The target is subunit C of NADH-quinone oxidoreductase from Chloroflexota. Its binding site spans a set of strands with neighboring helices and loops, where hydrophobic patches lie among charged side chains.

Target sequence: MTTRGTSNGEAEPSGQGGKAAPAKRHEPEVPRAAVALPAEGVVLAERLSETLDSHDIEFGAAIDEVVCTVPADRLIDICQQLKDDPEFGFTYLRLLTVVDYLEQDGEFEVVYHLFSLANHHKMVVKTRIPERGASLPSVTGVWRGADWYEREMHDLFGVVFDGHPDLSPLVLPDDFEGFPGRKSYPLNDYGEW

The starting design, a 63-residue minibinder: MEGMTLDQKYYHLRADDIDYRRLHILFIENGESEYMVDLYGRRHARAKRLYLKVKAEWDAANA

Folding the sequences together gives this model.
């Protein structure tokens, strides 16, 4: 079992930058995520890799779901294609949340769980944004169901969803201070007075 | 679930139960805020109840 997104591969061992950049692996005929996926997920990942402009999309798996990590500036175009292309048909946004990687990477990870009613498929789209100026384009133009989730994440993390019609507070009181979704929000420290 | 067949509801709610459980576990393991851990714990509990209800209907229809 491989733990995603933590110690591995990332920056820290800064000295590793010298591993041979996988220069040759850019022919993404077989996504690396295929190892963890069931057969229908492997097929979906292959079709996504072949059909999307996937040169800057990282394919992965979360147990049994295809995961596409996309650059923030390609989020809307990719989401629109995932919804509109009948081969994919991801017409339903099942949930939207934010994961706090501020301490590790200075970033939020925004996570979209998608479902295709017509094709009975599910997948995950992820993108990373820096804390400073934390913003993404709203996907309410792709899925109206995003409206409430984006307001919720704005309240809880302070992420601004550009183009959202109304980011006024939804789940928090109007006079609430701070972003209680963030790890940095004061913890209950019962031993320290 | 407007317009969904029983099979579509079953797979949709099964996916929700799985996803909320995984997110709740992830949030605990990542040390996410108390707010988010509690939120996803409550969301998972609800998703599980809905899934168990539709699973009973689905099992009966496929018996």
């Amino acid at each position: 079992m491989t733990t995603r997104g933590t110690s591995n591969g990332e920056a820290e061992p800064s000295g590793q930058g010298g591993k041979a950049a996988p220069a040759k692996r850019h022919e993404p005929e077989v996504p690396r995520a295929a190892v963890a996926l069931p057969a229908e997920g492997v097929v979906l990942a292959e079709r996504l890799s072949e059909t999307l402009d996937s040169h800057d999309i990282e394919f992965g798996a979360a147990i049994d779901e295809v995961v596409c990590t996309v650059p923030a500036d390609r989020l809307i175009d990719i989401c629109q294609q995932l919804k509109d292309d009948p081969e994919f048909g991801f017409t339903y946004l099942r949930l939207l949340t934010v994961v706090d990687y501020l301490e590790q990477d200075g970033e939020f990870e925004v996570v979209y769980h998608l479902f295709s009613l017509a094709n009975h498929h599910k997948m995950v789209v992820k993108t990373r944004i820096p804390e400073r100026g934390a913003s993404l384009p709203s996907v309410t133009g792709v899925w109206r169901g995003a409206d409430w989730y984006e307001r919720e994440m704005h309240d809880l993390f302070g992420v601004v969803f550009d183009g959202h019609p109304d980011l006024s507070p939804l789940v928090l009181p109007d006079d609430f201070e701070g972003f209680p979704g963030r790890k940095s929000y004061p913890l209950n420290d019962y031993g320290e007075w | 679930m407007e317009g969904m067949t029983l099979d579509q509801k079953y797979y949709h709610l099964r996916a929700d139960d799985i996803d909320y459980r995984r997110l709740h576990i992830l949030f605990i393991e990542n040390g996410e805020s108390e707010y988010m851990v509690d939120l996803y714990g409550r969301r998972h509990a609800r998703a599980k109840r809905l899934y168990l209800k539709v699973k009973a209907e689905w099992d009966a229809a496929n018996a």

All structures and binding effects described here are predicted by computation, and none has been measured in a laboratory. Each candidate adds mutations to the incumbent, the best binder so far.

What follows from Met4Phe, in the binder's opening loop, and Glu34Lys, in its second helix?

Result: The pair is predicted to be advantageous, and this candidate becomes the incumbent. Phe4 rests against target Leu117, as methionine did. Lys34 reaches target Leu187, whereas glutamate had no steady partner. Either the aromatic ring or the added contact could be responsible.

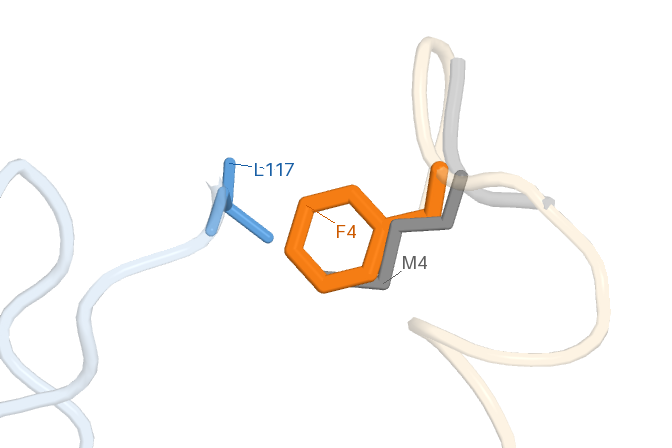
Met4Phe beside target Leu117, with the old side chain gray, the new one orange and the target blue. In every panel, a dashed line is a polar contact in that particular model; the text counts only contacts that most of the models share.

How does the binder fare with His12Val in its first helix and Asp38Lys in its second?

Result: These mutations are predicted to be severely damaging. His12 lay against target Tyr92, Arg94 and Phe115, while Asp38 only grazed target Tyr190. The candidate cannot be placed reliably on the target, so its contacts offer no explanation.

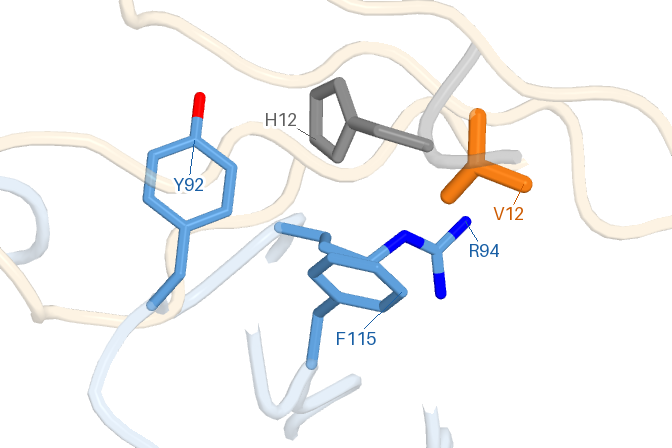
His12Val overlaid on the incumbent's pose, with target Tyr92, Arg94 and Phe115.

What about Asp19Tyr, in the first helix, together with Lys34Gln?

Result: The prediction is that they are highly damaging, and no credible binding arrangement emerges. Asp19 formed salt bridges with target Arg94 and Lys122 and a hydrogen bond with target His113. A bulky, neutral tyrosine cannot supply those bridges, though replacing binder Lys34 may also matter.

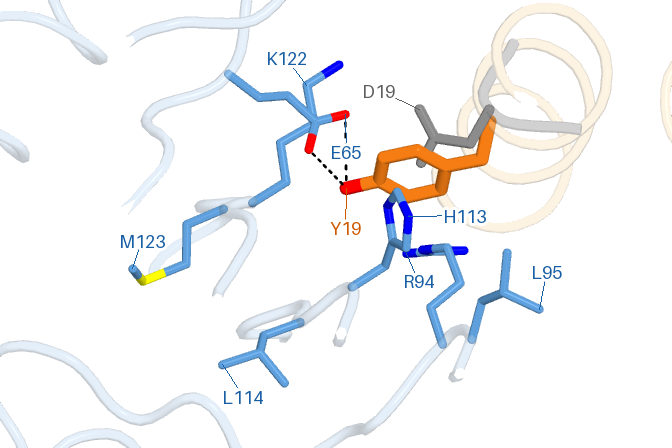
Asp19Tyr among target Glu65, Arg94, His113 and Lys122.

What happens when Phe4Gln joins Asn30Ser, near the end of the first helix?

Result: This combination is predicted to be very damaging. Ser30 keeps the backbone hydrogen bond to target Lys183, but polar Gln4 scarcely reaches target Leu117, suggesting a loss of useful hydrophobic packing. Hydrogen bonds from binder Gln8 and Asp19 to target Leu117 and His113, respectively, also disappear.

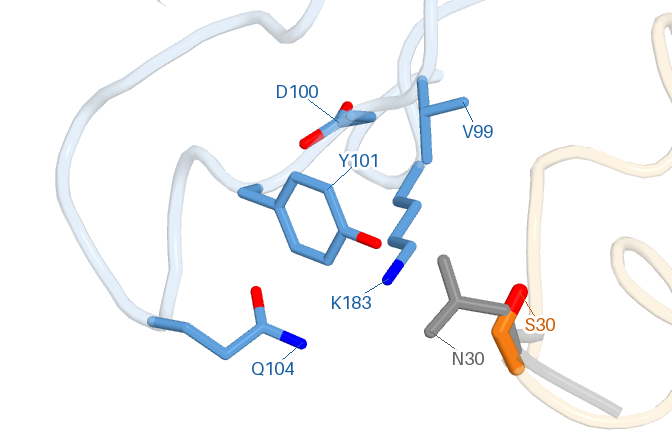
Asn30Ser with target Asp100, Gln104 and Lys183.

What do Asp16Glu in the first helix and Arg43Lys in the second do?

Result: Although both conserve charge, together they are predicted to be damaging. Lys43 preserves the salt bridge to target Glu152. Glu16, however, loses aspartate's bridge to target Arg94, and binder Ala15 loses its backbone hydrogen bond to that arginine. The longer acid may put its charge in a less suitable place.

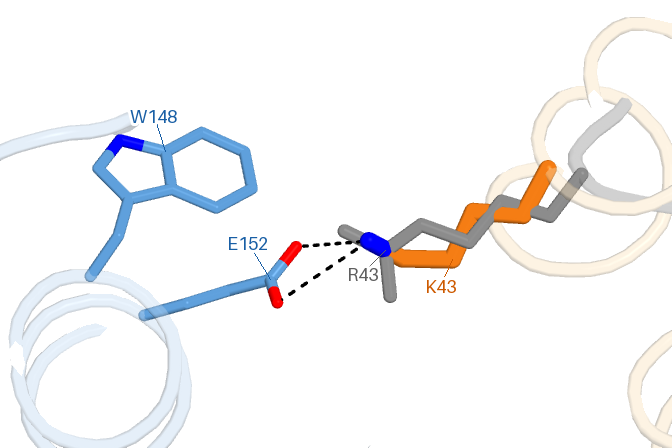
Arg43Lys beside target Trp148 and Glu152.

How does a candidate carrying Asp19Gln and Lys34Val compare?

Result: Its mutations are predicted to be severely damaging, leaving no dependable pose. Glutamine can form hydrogen bonds but lacks the charge that paired with target Arg94 and Lys122. Valine, shorter than lysine and less suited to helices, might also forfeit the contact with target Leu187.

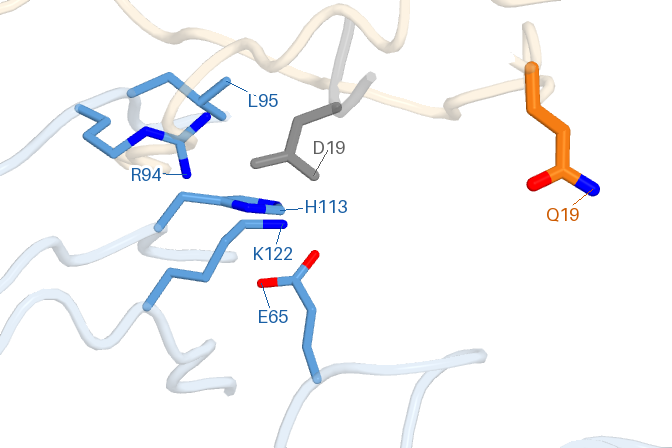
Asp19Gln superimposed on the incumbent's pose, near target Arg94, His113 and Lys122.

What is the effect of Asp16Arg with Asp38Thr?

Result: A strongly damaging effect is predicted, and the binder's placement becomes uncertain. Arginine puts a positive charge where Asp16 paired with target Arg94. Repulsion is a plausible cause, since Asp38 made only glancing contact, but the two mutations are not tested apart.

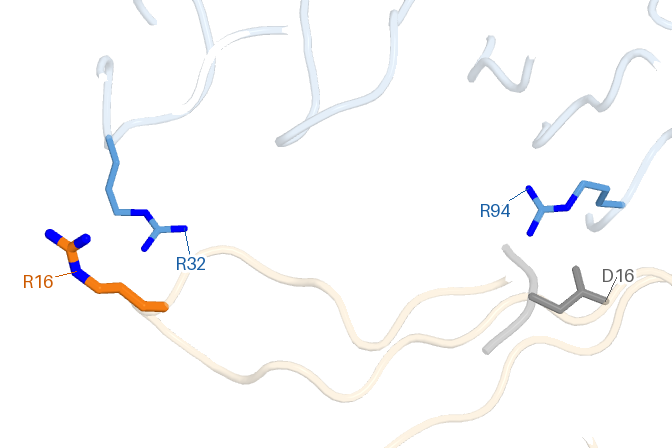
Asp16Arg laid onto the incumbent's pose, with target Arg32 and Arg94.

How does the first helix respond to Asp19Glu and Arg22Ile?

Result: The changes are predicted to be highly damaging, with no trustworthy bound structure. Arg22 lay against target Ile63 and formed a salt bridge with target Asp64, which isoleucine cannot do. Glu19 retains its charge, but its extra length may fit poorly between target Arg94 and Lys122.

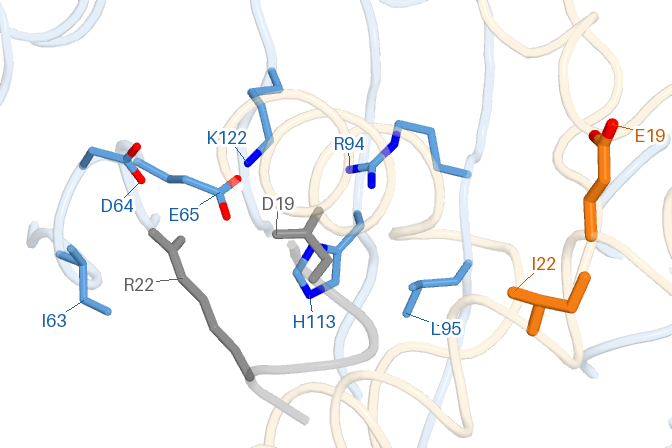
Arg22Ile and Asp19Glu overlaid on the incumbent's pose, with target Ile63, Asp64, Arg94 and Lys122.

What comes of Gln8Trp and Asp19Arg, both in the first helix?

Result: Together they are predicted to be very damaging. Trp8 trades glutamine's hydrogen bond to the target backbone for packing against target Phe115 and Leu117. Arg19 still hydrogen-bonds to target His113, but gives up aspartate's salt bridges and brings like charge close to target Arg94, probably outweighing any packing gain.

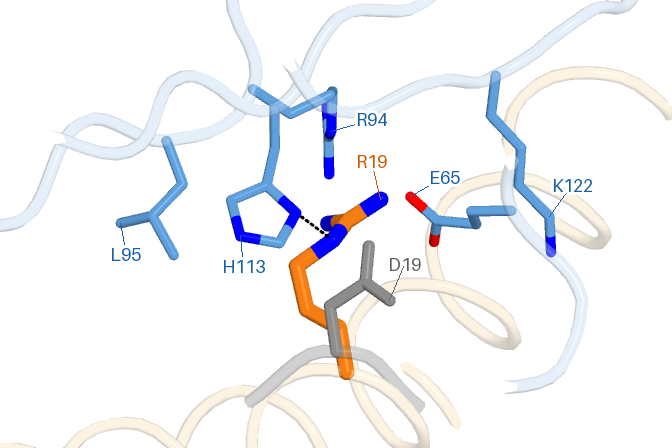
Asp19Arg among target Glu65, Arg94, His113 and Lys122.

What happens with Glu32Ser, in the loop between the helices, and Asp38Lys?

Result: The combination is predicted to be advantageous and is carried forward in a new incumbent. Ser32 surrenders a salt bridge to target Lys183 and a hydrogen bond to the backbone of target Asp100, but also removes a negative charge from beside that aspartate. Binder Asn30 now bonds to the same backbone, while binder Tyr11 and Leu26 gain packing against target Phe115 and Val99, respectively. Lys38 has no steady partner, so relief of repulsion in the loop is a reasonable, unproven explanation.

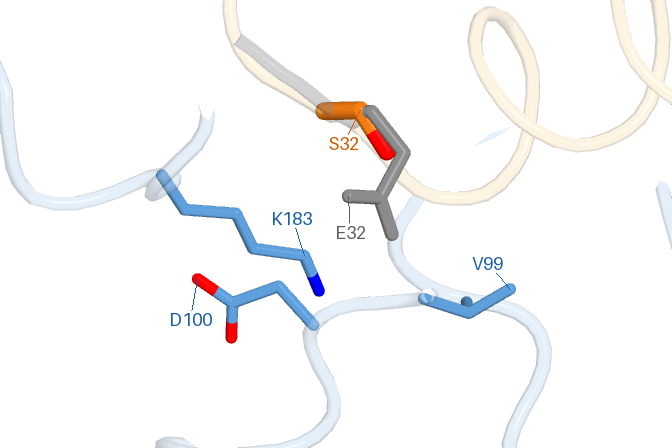
Glu32Ser near target Val99, Asp100 and Lys183.

How do Ser33Thr, in the same loop, and Met36Ile, in the second helix, fare?

Result: They are predicted to be severely damaging, and no convincing pose is found. Ser33 hydrogen-bonded to the backbone of target Pro180 and Gly181, and Met36 nestled against target Phe157 and Gly181. Both replacements branch near the backbone and may crowd this close approach.

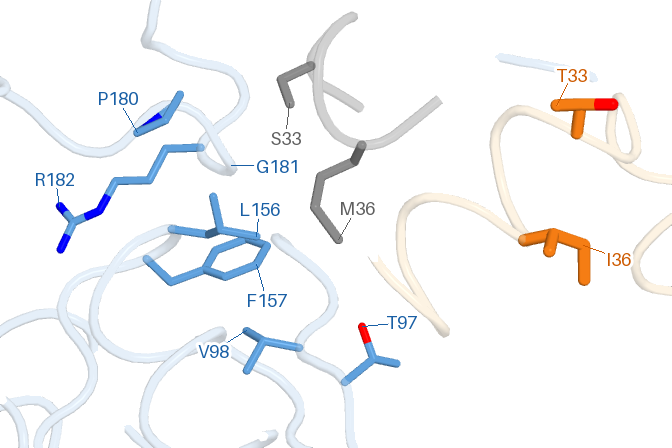
Ser33Thr and Met36Ile placed on the incumbent's pose, with target Phe157, Pro180 and Gly181.

What does His12Val do alongside Asp17Tyr, also in the first helix?

Result: This pairing is predicted to be advantageous, making it the incumbent. Val12 keeps contact with target Tyr92 and Phe115, suitable neighbors for a hydrophobic side chain, but no longer touches target Arg94. Tyr17 has no steady partner. Elsewhere, binder Arg43 gains contact with target Trp148, and binder Ala15 loses contact with target Lys122. These shifts do not clearly explain the gain. Val12 and Lys38, very damaging when introduced together earlier, now coexist, so their effect appears to depend on the surrounding sequence.

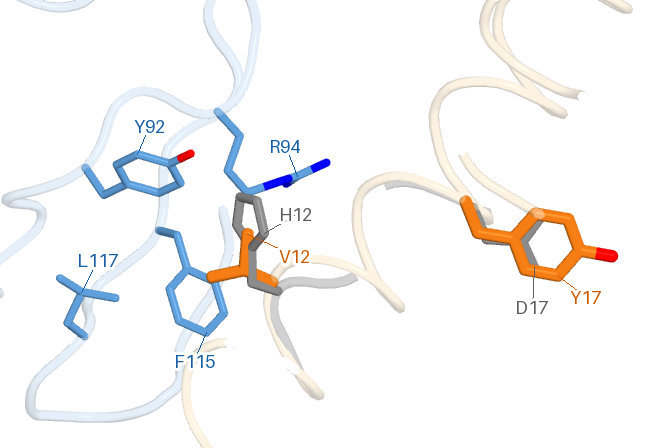
His12Val and Asp17Tyr with target Tyr92, Arg94, Phe115 and Leu117.

What changes with Ile18Gln and Arg22His in the first helix?

Result: The mutations are predicted to be tolerated, with essentially no net change, and the incumbent stays. Gln18 hydrogen-bonds to target Lys122, which isoleucine only brushed. His22 remains against target Ile63 but loses the salt bridges to target Asp64 and Glu65. The new bond and less like charge near target Lys122 may compensate.

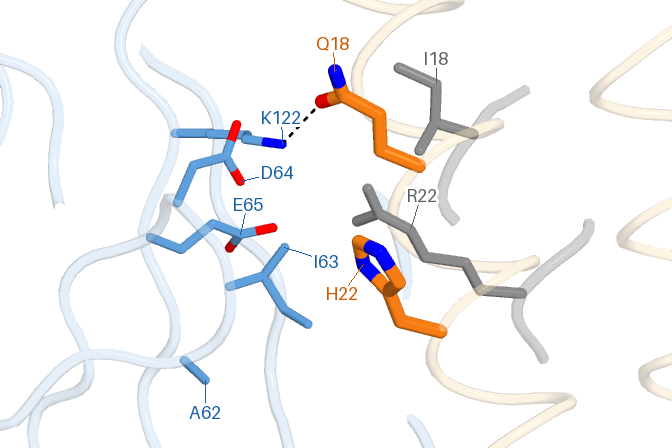
Arg22His and Ile18Gln beside target Ile63, Asp64, Glu65 and Lys122.

How do the loop mutations Phe4Leu and Ser32Thr compare with the incumbent?

Result: Their joint effect is predicted to be damaging. Phe4 by now touches both Tyr92 and Leu117 on the target, whereas leucine reaches only Leu117. Thr32 merely skims target Gly181 and Lys183, and binder Asn30 loses a hydrogen bond to that lysine. Either loop could account for the setback.

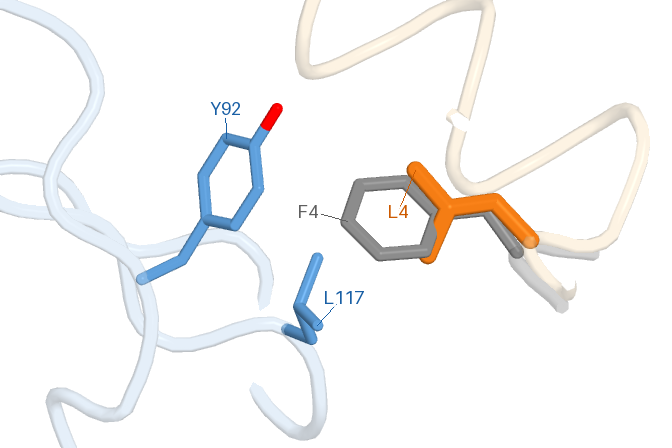
Phe4Leu beside target Tyr92 and Leu117.

What follows when the first helix takes Tyr20Glu and Phe27Pro?

Result: A severely damaging outcome is predicted, without a reliable pose. Tyr20 and Phe27 covered target Leu95 and Val99, respectively. Glutamate brings charge to a hydrophobic contact, while proline removes an aromatic ring and may distort the helix.

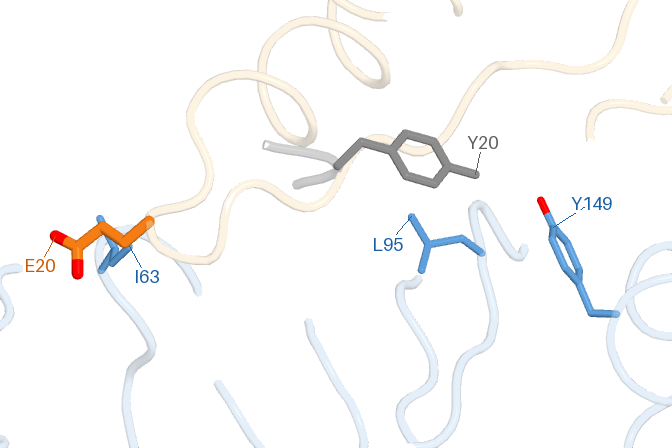
Tyr20Glu overlaid on the incumbent's pose, with target Ile63, Leu95 and Tyr149.

What about Phe27Lys combined with Leu39Met in the second helix?

Result: These are predicted to be strongly damaging. Lys27 hydrogen-bonds to the backbone of target Val98 instead of covering Val99, and Met39 makes fuller contact with target Leu156. The binder shifts, losing packing against target His113 and Thr97 and its bond to target Asp100. The aromatic ring may have helped seat the first helix.

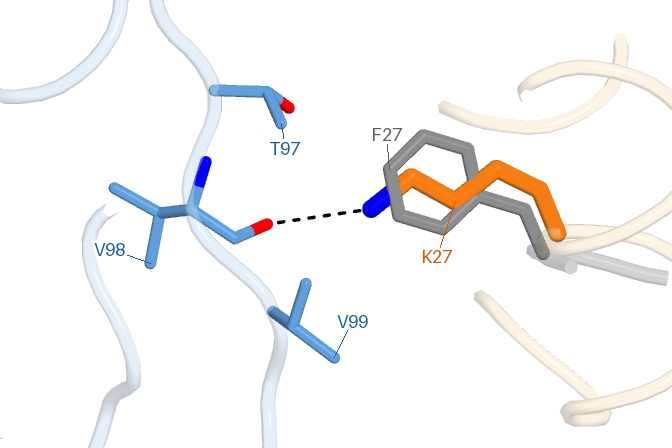
Phe27Lys near target Thr97, Val98 and Val99.

The best design overall carries Met4Phe, His12Val, Asp17Tyr, Glu32Ser, Glu34Lys and Asp38Lys. Together they are predicted to be highly advantageous relative to the start, with a confidently modelled interface.

Final sequence: MEGFTLDQKYYVLRADYIDYRRLHILFIENGSSKYMVKLYGRRHARAKRLYLKVKAEWDAANA

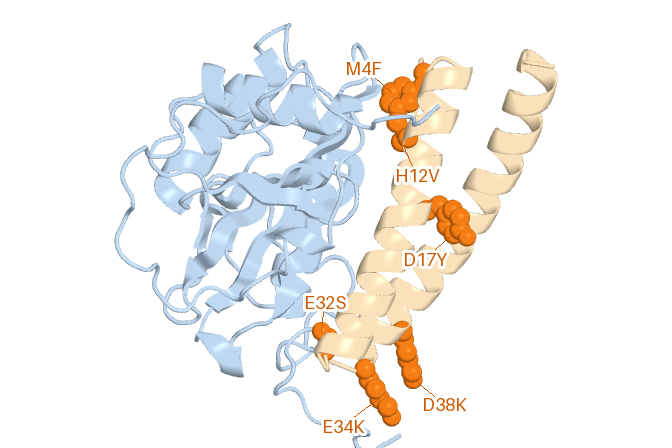
The final complex, with the target pale blue, the binder pale orange and side chains that differ from the start as orange spheres.

Against this target, the predictions favor short acidic side chains at binder positions 16 and 19, facing target Arg94, with Asp19 also bonding to target His113. Around them, they favor hydrophobic packing: Phe4 and Val12 on the target's Tyr92, Phe115 and Leu117 patch, and Tyr20, Leu23, Leu26 and Phe27 along the target strand from Leu95 to Val99. Binder Arg22 pairs with target Asp64 and Glu65, although histidine is tolerated there alongside Gln18.

Near the binder's turn, the preferred arrangement has Asn30 and Ser33 hydrogen-bonding to the target backbone, a small neutral serine at 32, and flexible Met36 against target Phe157. Further along, binder Arg43 supplies a positive charge for target Glu152.

The predictions argue against lengthening, neutralizing or reversing the two aspartates, putting polar residues in place of the aromatic contacts, adding proline to the first helix, and introducing branched side chains at positions 32, 33 and 36. Because every mutation comes with a partner, each of these preferences remains an inference.